Improving a nanobody against the copper chaperone CopZ

A tryptophan sits in a surface loop of the copper chaperone CopZ from Kroppenstedtia, between a helix bearing histidines and an arginine and a strand that carries another arginine. This patch is the site for a 117-residue nanobody.

The target sequence, which may be one domain of the protein, is: MTRETIRIRKGTGPKDTDKLHHALGRVWGVRAVDINEPVGEVILTFDEKAASLQDFHQAIRESGWEVEG

The starting nanobody is: QVQLQESGGGLVQPGGSLRLSCAASGSISSFDRLGWYRQAPGKQRELVAAIYGGDVLNYADSVKGRFTISRDNAKNTVYLQMNSLKPEDTAVYYCTALGLRGGVEYWGQGTQVTVSS

Predicted complex (target, then binder):
Amino acid sequence: MTRETIRIRKGTGPKDTDKLHHALGRVWGVRAVDINEPVGEVILTFDEKAASLQDFHQAIRESGWEVEG
Amino acid sequence: QVQLQESGGGLVQPGGSLRLSCAASGSISSFDRLGWYRQAPGKQRELVAAIYGGDVLNYADSVKGRFTISRDNAKNTVYLQMNSLKPEDTAVYYCTALGLRGGVEYWGQGTQVTVSS
Repeated sequence: MTRETIRIRKGTGPKDTDKLHHALGRVWGVRAVDINEPVGEVILTFDEKAASLQDFHQAIRESGWEVEG
Repeated sequence: QVQLQESGGGLVQPGGSLRLSCAASGSISSFDRLGWYRQAPGKQRELVAAIYGGDVLNYADSVKGRFTISRDNAKNTVYLQMNSLKPEDTAVYYCTALGLRGGVEYWGQGTQVTVSS
């Protein structure tokens, strides 16, 4: 079980954090999702045998957010 | 807050079937992700099945074609239909729930499934 923090950035205009939550919550092996939008951070807990950090980066980008790190 | 309680476990012969149920103390419609884990003696906890909204996400390879996850929001219940059971399926089965705005997964207390001749 692994806990990781991903830094994110929203573009111009309003973004719906619900879409981000949905995208992250669908990753196989996700156990917890905490989005701290004011700080620009996503804190994830996941089963590293079922998911990788790259799976979450992909989900973030597909929901219309940008990954900074 | 929300409490989850599994039922339907028991002792069954190889090739048999069981249906596990997970009742929630609150509405499961507020949880987007529902799932089942299992833990066999001396082994690590294993994700078995997950459903998101009305969509089954996946099954563990070891149970594909034999197990079916479903949810019934009106009955406030998550199910795991287990067919063609094998001794290797012997484990404590836990249901889980993760909400849209929840940061943390809720877990049941577990129900024992024993597959033995």

All structures and binding changes here are computed predictions, and none has been measured. Residues are numbered sequentially along each chain, without an antibody numbering scheme. Each trial mutates the best design so far, called the parent, and is compared with it.

In the starting model, the nanobody's CDR2 and nearby framework cover target W28 and R26, while CDR1 reaches the backbone leading into the tryptophan's loop. CDR3 runs from target D18, H21 and H22 across to R31 and V33 on the strand.

Trial 1. N58D in CDR2, together with L100A in CDR3, is predicted to bind worse. In the parent, N58 lies against target W28, while L100 packs on target H21 and H22 and hydrogen-bonds to H21 through its backbone. The variant cannot be placed reliably, so its contacts are unknown. Aspartate brings a charge next to an aromatic ring and alanine removes most of a hydrophobic side chain, so either could be responsible.

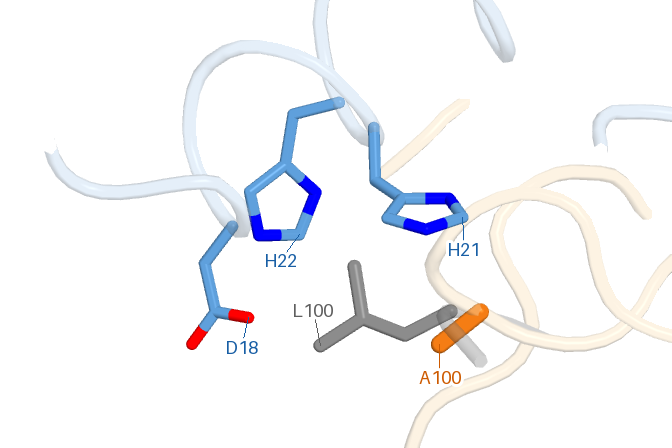
L100A near target D18, H21 and H22, with the variant laid onto the parent's pose, the old side chain in gray, the new one in orange and target residues in blue. Each close-up shows one of several predicted models, with close polar atoms joined by dashes; some don't hold up in repeat predictions, and the text doesn't count them.

Trial 2. Pairing N58A with G102Y in CDR3 also weakens predicted binding. Alanine offers target W28 less surface than N58 does. G102 only grazes target V33, and a tyrosine there adds bulk while restricting the loop's backbone. No dependable pose emerges to separate these effects, and the starting design remains the parent.

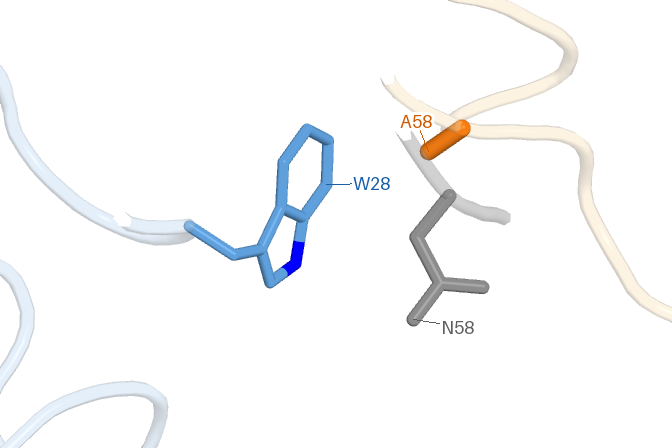
N58A beside target W28.

Trial 3. With Y52I in CDR2, the nanobody is predicted to bind far worse. Y52 lies along the target helix, packing on H22, G25 and R26 and forming a hydrogen bond with H22. A glycine leaves an open spot on a helix where a flat ring can settle. The variant's position is uncertain, but isoleucine has neither the ring nor the hydroxyl, which probably explains the loss.

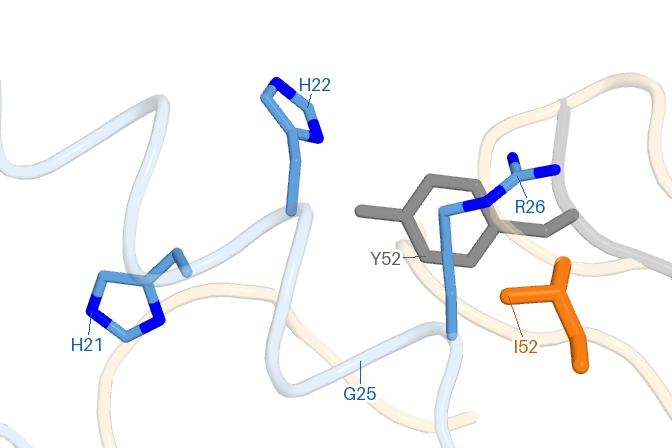
Y52I, laid onto the parent's pose, with target H21, H22, G25 and R26.

Trial 4. The combination of L57D in CDR2 and L100G brings a large drop in predicted binding. The parent's L57 rests on target R26, and its L100 on the helix histidines. Aspartate might seem a natural partner for arginine, but binder D55 already forms a salt bridge with R26. Removing both leucines plausibly costs too much packing, although the model finds no clear arrangement to confirm it.

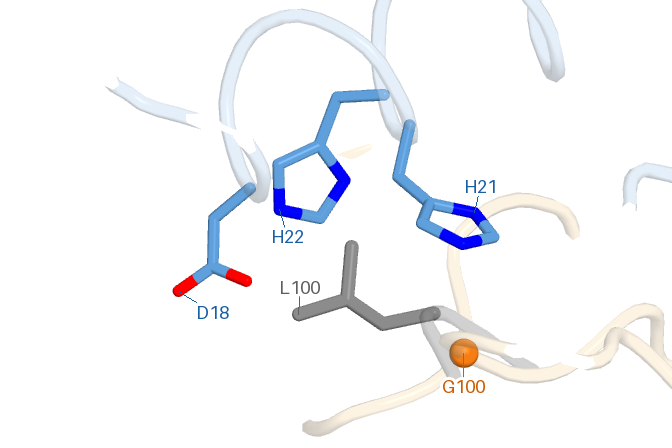
L100G with target D18, H21 and H22.

Trial 5. E105Q, in CDR3, is expected to bind worse than the parent. E105 packs against target R31 and forms a salt bridge with it. Glutamine has nearly the same shape but no charge, so this is a fairly clean test even without a trustworthy pose. The negative charge seems to matter, perhaps especially because the framework's R45 places a positive charge close to R31.

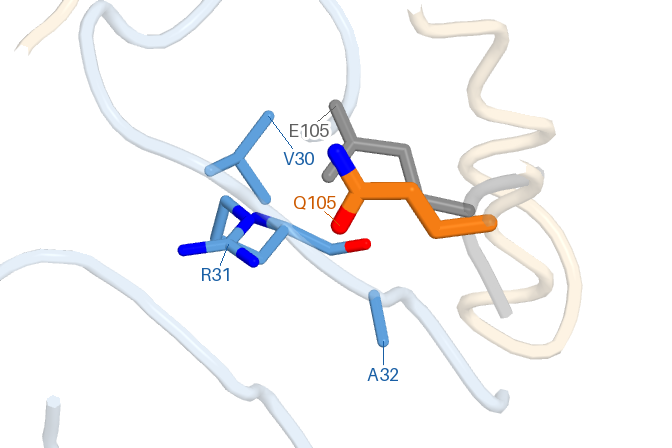
E105Q, laid onto the parent's pose, with target V30, R31 and A32.

Trial 6. Changing two CDR2 neighbours, N58F and Y59I, lowers predicted binding. N58 packs on target W28, whereas Y59 only brushes it. A phenylalanine could in principle stack on tryptophan, but the variant settles into no convincing complex. The new ring may not fit, or losing Y59 may disturb the nanobody's own structure.

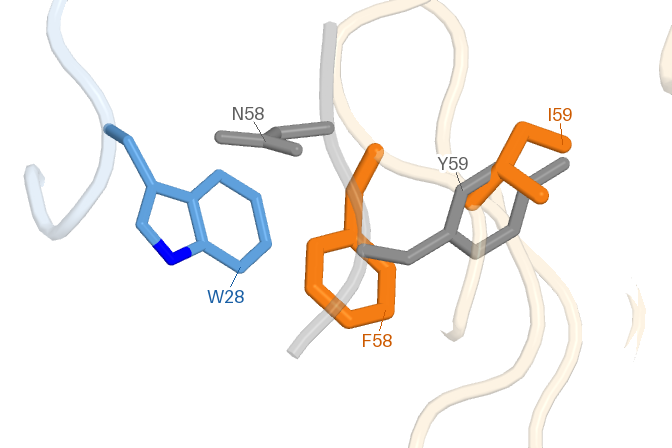
N58F and Y59I beside target W28.

Trial 7. N58Q combined with E105Q is predicted to bind far worse. This again removes the charge that pairs with target R31, and it lengthens the amide side chain lying on target W28. E105Q alone gives a smaller loss, which suggests that glutamine at 58 adds a cost of its own. The modelled placement is too uncertain to show how.

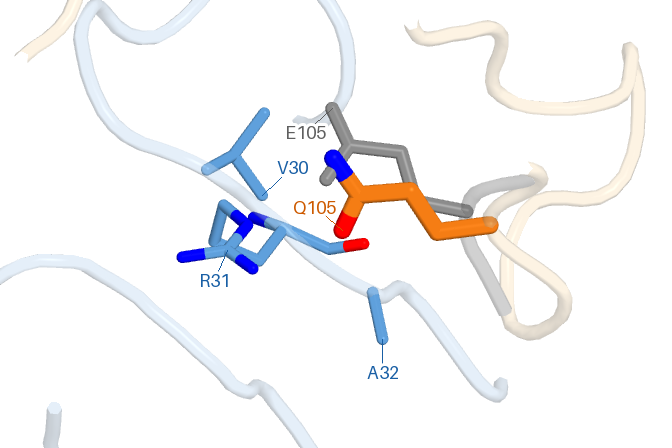
E105Q, laid onto the parent's pose, near target V30, R31 and A32.

Trial 8. Predicted binding falls steeply with Y52Q. Glutamine can make hydrogen bonds, as Y52 does with target H22, but it cannot supply a broad, rigid face over G25 and R26. As with isoleucine, no reliable pose results. Hydrophobic character and hydrogen-bonding ability each appear insufficient on their own.

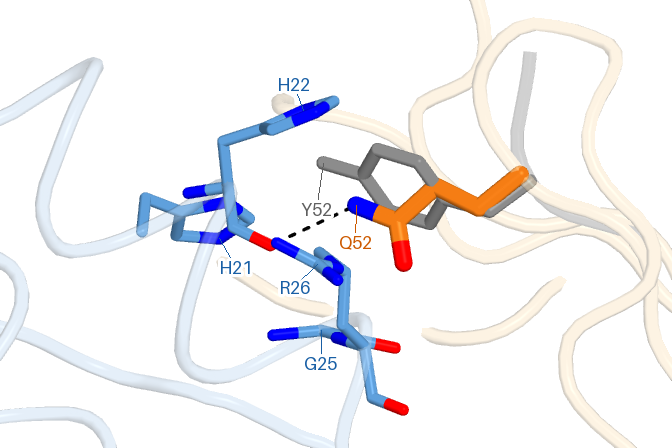
Y52Q with target H21, H22, G25 and R26.

Trial 9. L57G on its own makes a nanobody that is predicted to bind worse. Glycine removes the side chain that rests on target R26 and makes the backbone more flexible. Arginine has a hydrocarbon stem beneath its charged tip, and leucine is well suited to covering it. Losing that cover is a likely cause, though the variant's own contacts cannot be established.

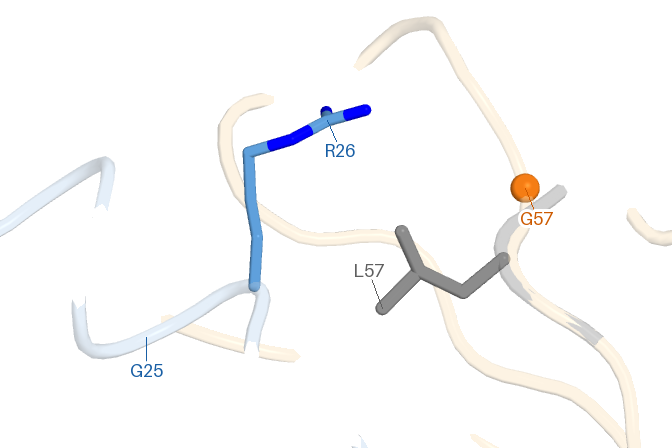
L57G next to target G25 and R26.

Trial 10. For R33K in CDR1 with R101I in CDR3, the prediction is far worse binding. R33 hydrogen-bonds to the backbone of target G25 and V27 and packs on V30, while R101 forms a salt bridge with target D18. Lysine keeps the charge but lacks arginine's wide, forked hydrogen-bonding group, and isoleucine cannot form a salt bridge. With both changed and the pose unresolved, neither can be singled out.

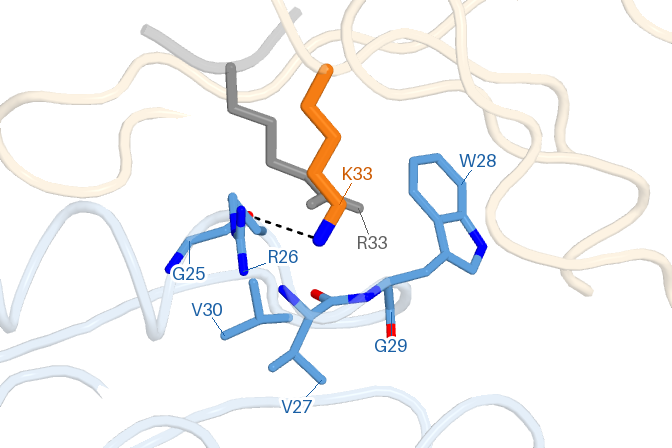
R33K with the target stretch from G25 to V30.

Trial 11. The charge reversal E105K is predicted to bind far worse. Where the parent has a salt bridge to target R31, lysine would put another positive charge into a region that already holds R31 and binder R45. The model gives no firm placement, but the trend fits simple electrostatics: neutralizing position 105 is unfavorable, and making it positive is more so.

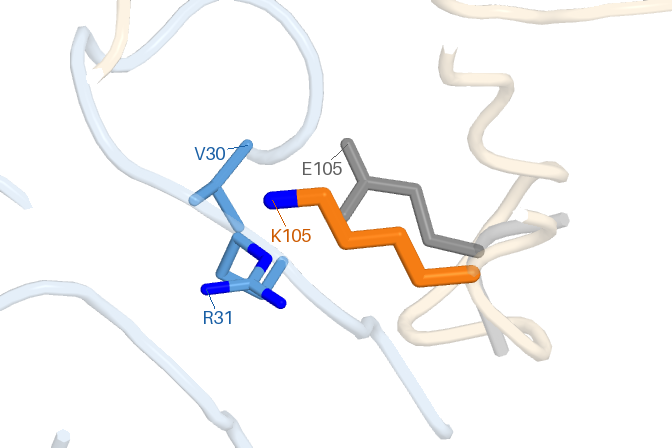
E105K, laid onto the parent's pose, with target V30 and R31.

Trial 12. Making L57F and L100F together sharply reduces predicted binding. The parent's leucines pack on target R26 and on H21 and H22, respectively. Phenylalanine preserves their hydrophobic character but is larger and flatter, so at least one site may depend on leucine's size and shape. The variant lacks a credible pose that could indicate which.

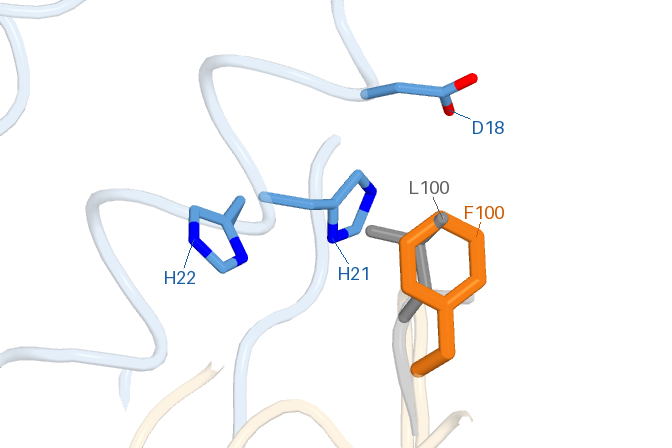
L100F with target D18, H21 and H22.

Trial 13. R33L with Y52T is expected to bind far worse. Leucine cannot reproduce the hydrogen bonds from the R33 side chain to the backbone of target G25 and V27. Threonine keeps a hydroxyl at 52, but on a side chain much too short to cover the helix as tyrosine does. The complex is poorly defined, and the earlier results at 52 suggest that losing the ring could be enough to explain the drop.

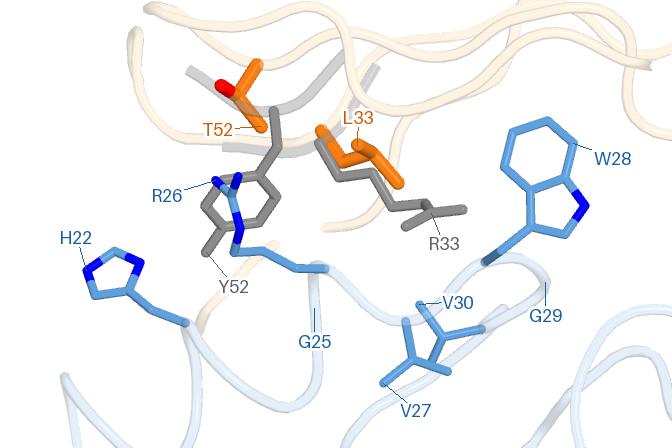
R33L and Y52T, laid onto the parent's pose, with target H22 and G25 through V30.

Trial 14. Y52V leads to far worse predicted binding. Valine is small and branched, with little prospect of spanning target H22, G25 and R26, and its placement is again undetermined. Isoleucine, glutamine and valine have now each been tried alone here with much the same result, pointing to a need for tyrosine's reach and flat surface. The starting design is still the parent.

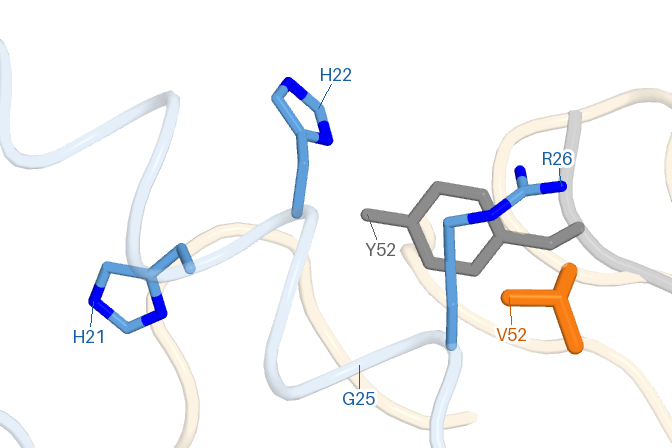
Y52V, laid onto the parent's pose, with target H21, H22, G25 and R26.

Trial 15. L98F, in CDR3, is predicted to bind far better. L98 makes only glancing contact with target V30, R31 and A32, whereas F98 packs on R31. An aromatic ring suits arginine, since it can lie against both the stem and the flat, charged tip. The interface also shifts: binder L100 gains packing on target G25, V30 and R31, while R33 loses its packing on V30, Y37 on R31 and A50 on W28. The gain probably reflects both the new ring contact and this reseating. L98F is carried forward into the new parent.

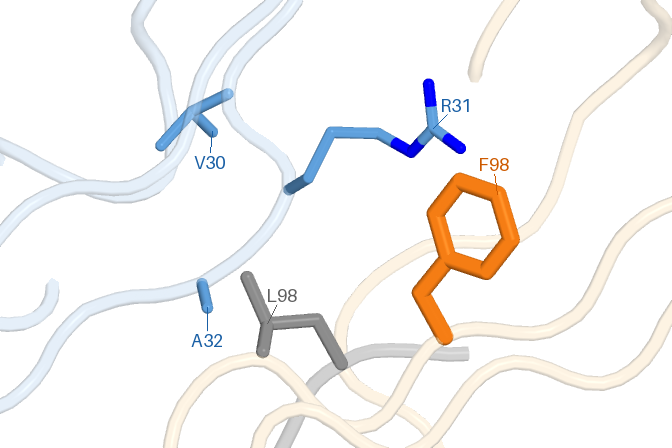
L98F with target V30, R31 and A32.

Trial 16. On this parent, R33T is predicted to bind far worse. R33 hydrogen-bonds to the backbone of target V27, but the shorter threonine keeps no consistent contact with the target. Binder L100 also loses packing on target A32, which suggests that the change in CDR1 is felt in CDR3. The parent is unchanged.

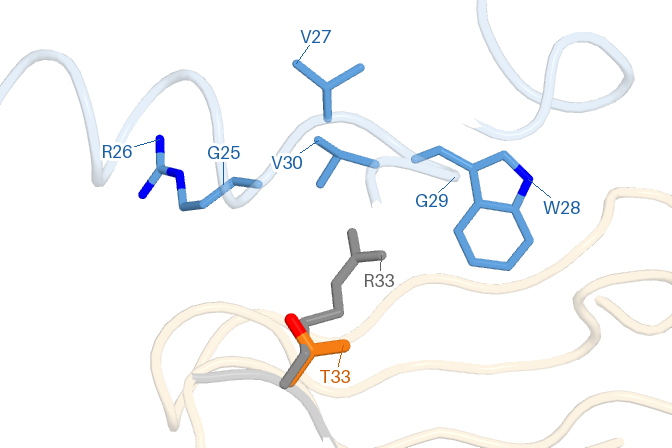
R33T with target residues G25 through V30.

Trial 17. R33T together with G99N in CDR3 improves predicted binding. The hydrogen bond to target V27 is lost as before, and neither T33 nor N99 touches the target consistently, nor does the original G99. The contacts therefore do not explain the gain. Comparison with trial 16 shows that G99N makes the difference when threonine is at 33, perhaps by steadying CDR3, though G99N is not tested alone. Both mutations are carried forward, joining L98F.

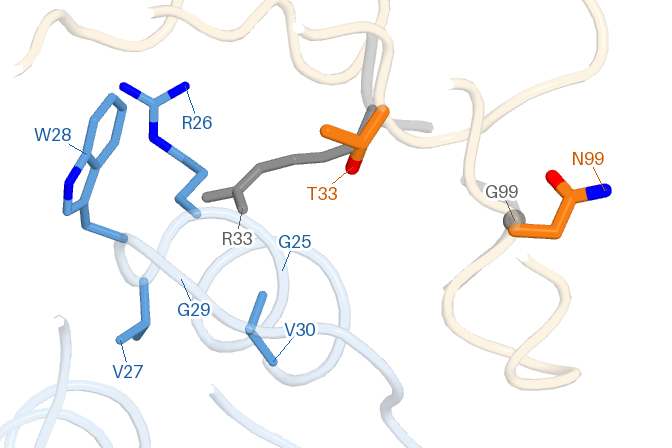
R33T and G99N with target residues G25 through V30.

Trial 18. The variant carrying Y52F and F98Q is predicted to bind worse. F52 still packs on target G25 and R26, but trades contact with H22 for contact with W28. Q98 only skims target V30 and R31, giving up the ring's packing on R31. Binder G102 gains a backbone hydrogen bond to target D34, apparently too little to compensate. The loss at 98 would fit trial 15, but the missing hydroxyl at 52 may also contribute. Neither mutation is kept.

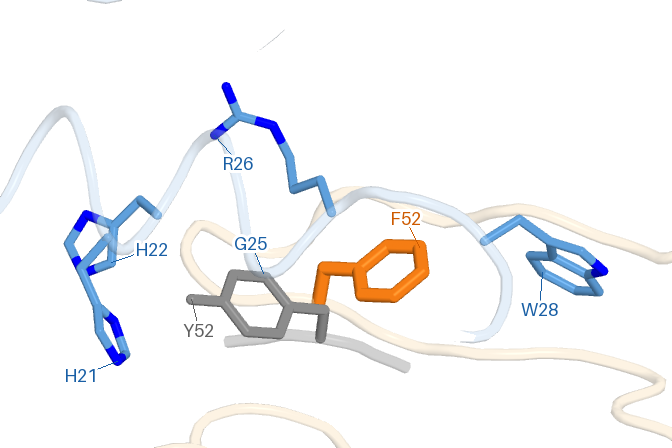
Y52F with target H21, H22, G25, R26 and W28.

Trial 19. With L100Y, predicted binding becomes far worse. In the current parent, L100 packs on target G25, V30, R31, A32 and V33, and its backbone hydrogen-bonds to that of V33. Y100 retains the hydrogen bond and the packing on G25, A32 and V33, but loses V30 and R31. The space between helix and strand seems to suit a compact, branched side chain better than a long, flat one.

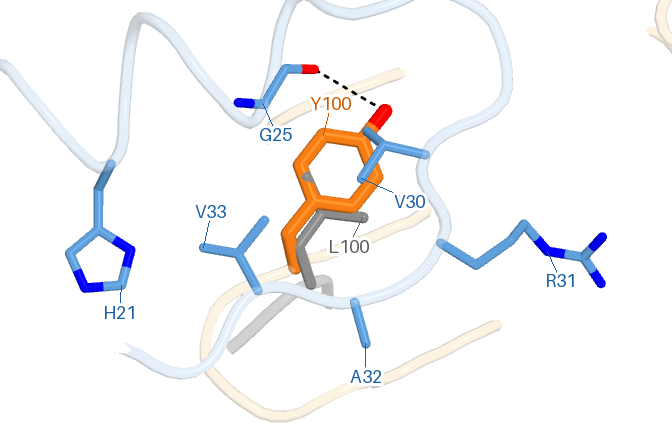
L100Y with target H21, G25, V30, R31, A32 and V33.

The best design overall is the one from trial 17, carrying R33T, L98F and G99N. It is predicted to bind far better than the starting nanobody, although its modelled interface is only moderately confident.

Its sequence is: QVQLQESGGGLVQPGGSLRLSCAASGSISSFDTLGWYRQAPGKQRELVAAIYGGDVLNYADSVKGRFTISRDNAKNTVYLQMNSLKPEDTAVYYCTAFNLRGGVEYWGQGTQVTVSS

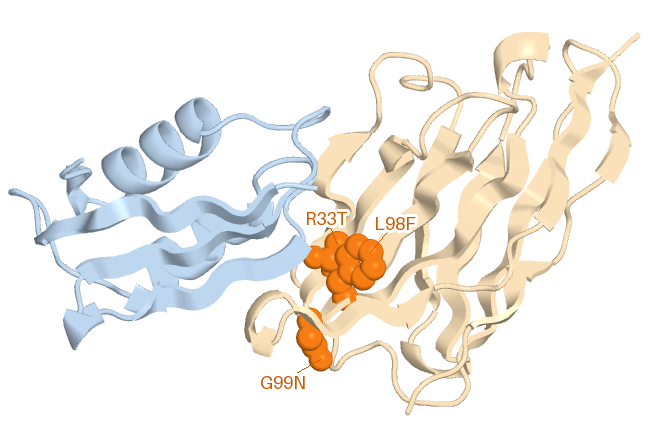
The whole final complex, with the target in pale blue, the nanobody in pale orange and the side chains that differ from the start as orange spheres.

The predictions favor a binder that meets target R31 with both an aromatic ring and a negative charge, supplied here by F98 and E105. Beside them, they favor leucine at 100, fitted between target G25 and the stretch from V30 to V33, with its backbone hydrogen-bonded to V33. On the helix, they favor tyrosine at 52 across H22, G25 and R26, and a hydrophobic side chain such as L57 on R26. Binder L47 and N58 cover target W28, and R101 packs on H21, though these roles are less directly tested.

The predictions argue against a neutral or positive residue at 105, a non-aromatic residue at 52, glycine at 57 and tyrosine at 100. Every variant that changes N58 also fares worse, but always with another mutation present. Finally, the only favored replacement of R33 is threonine accompanied by N99, so a residue with no steady target contact can still decide how a change at the interface is predicted to fare.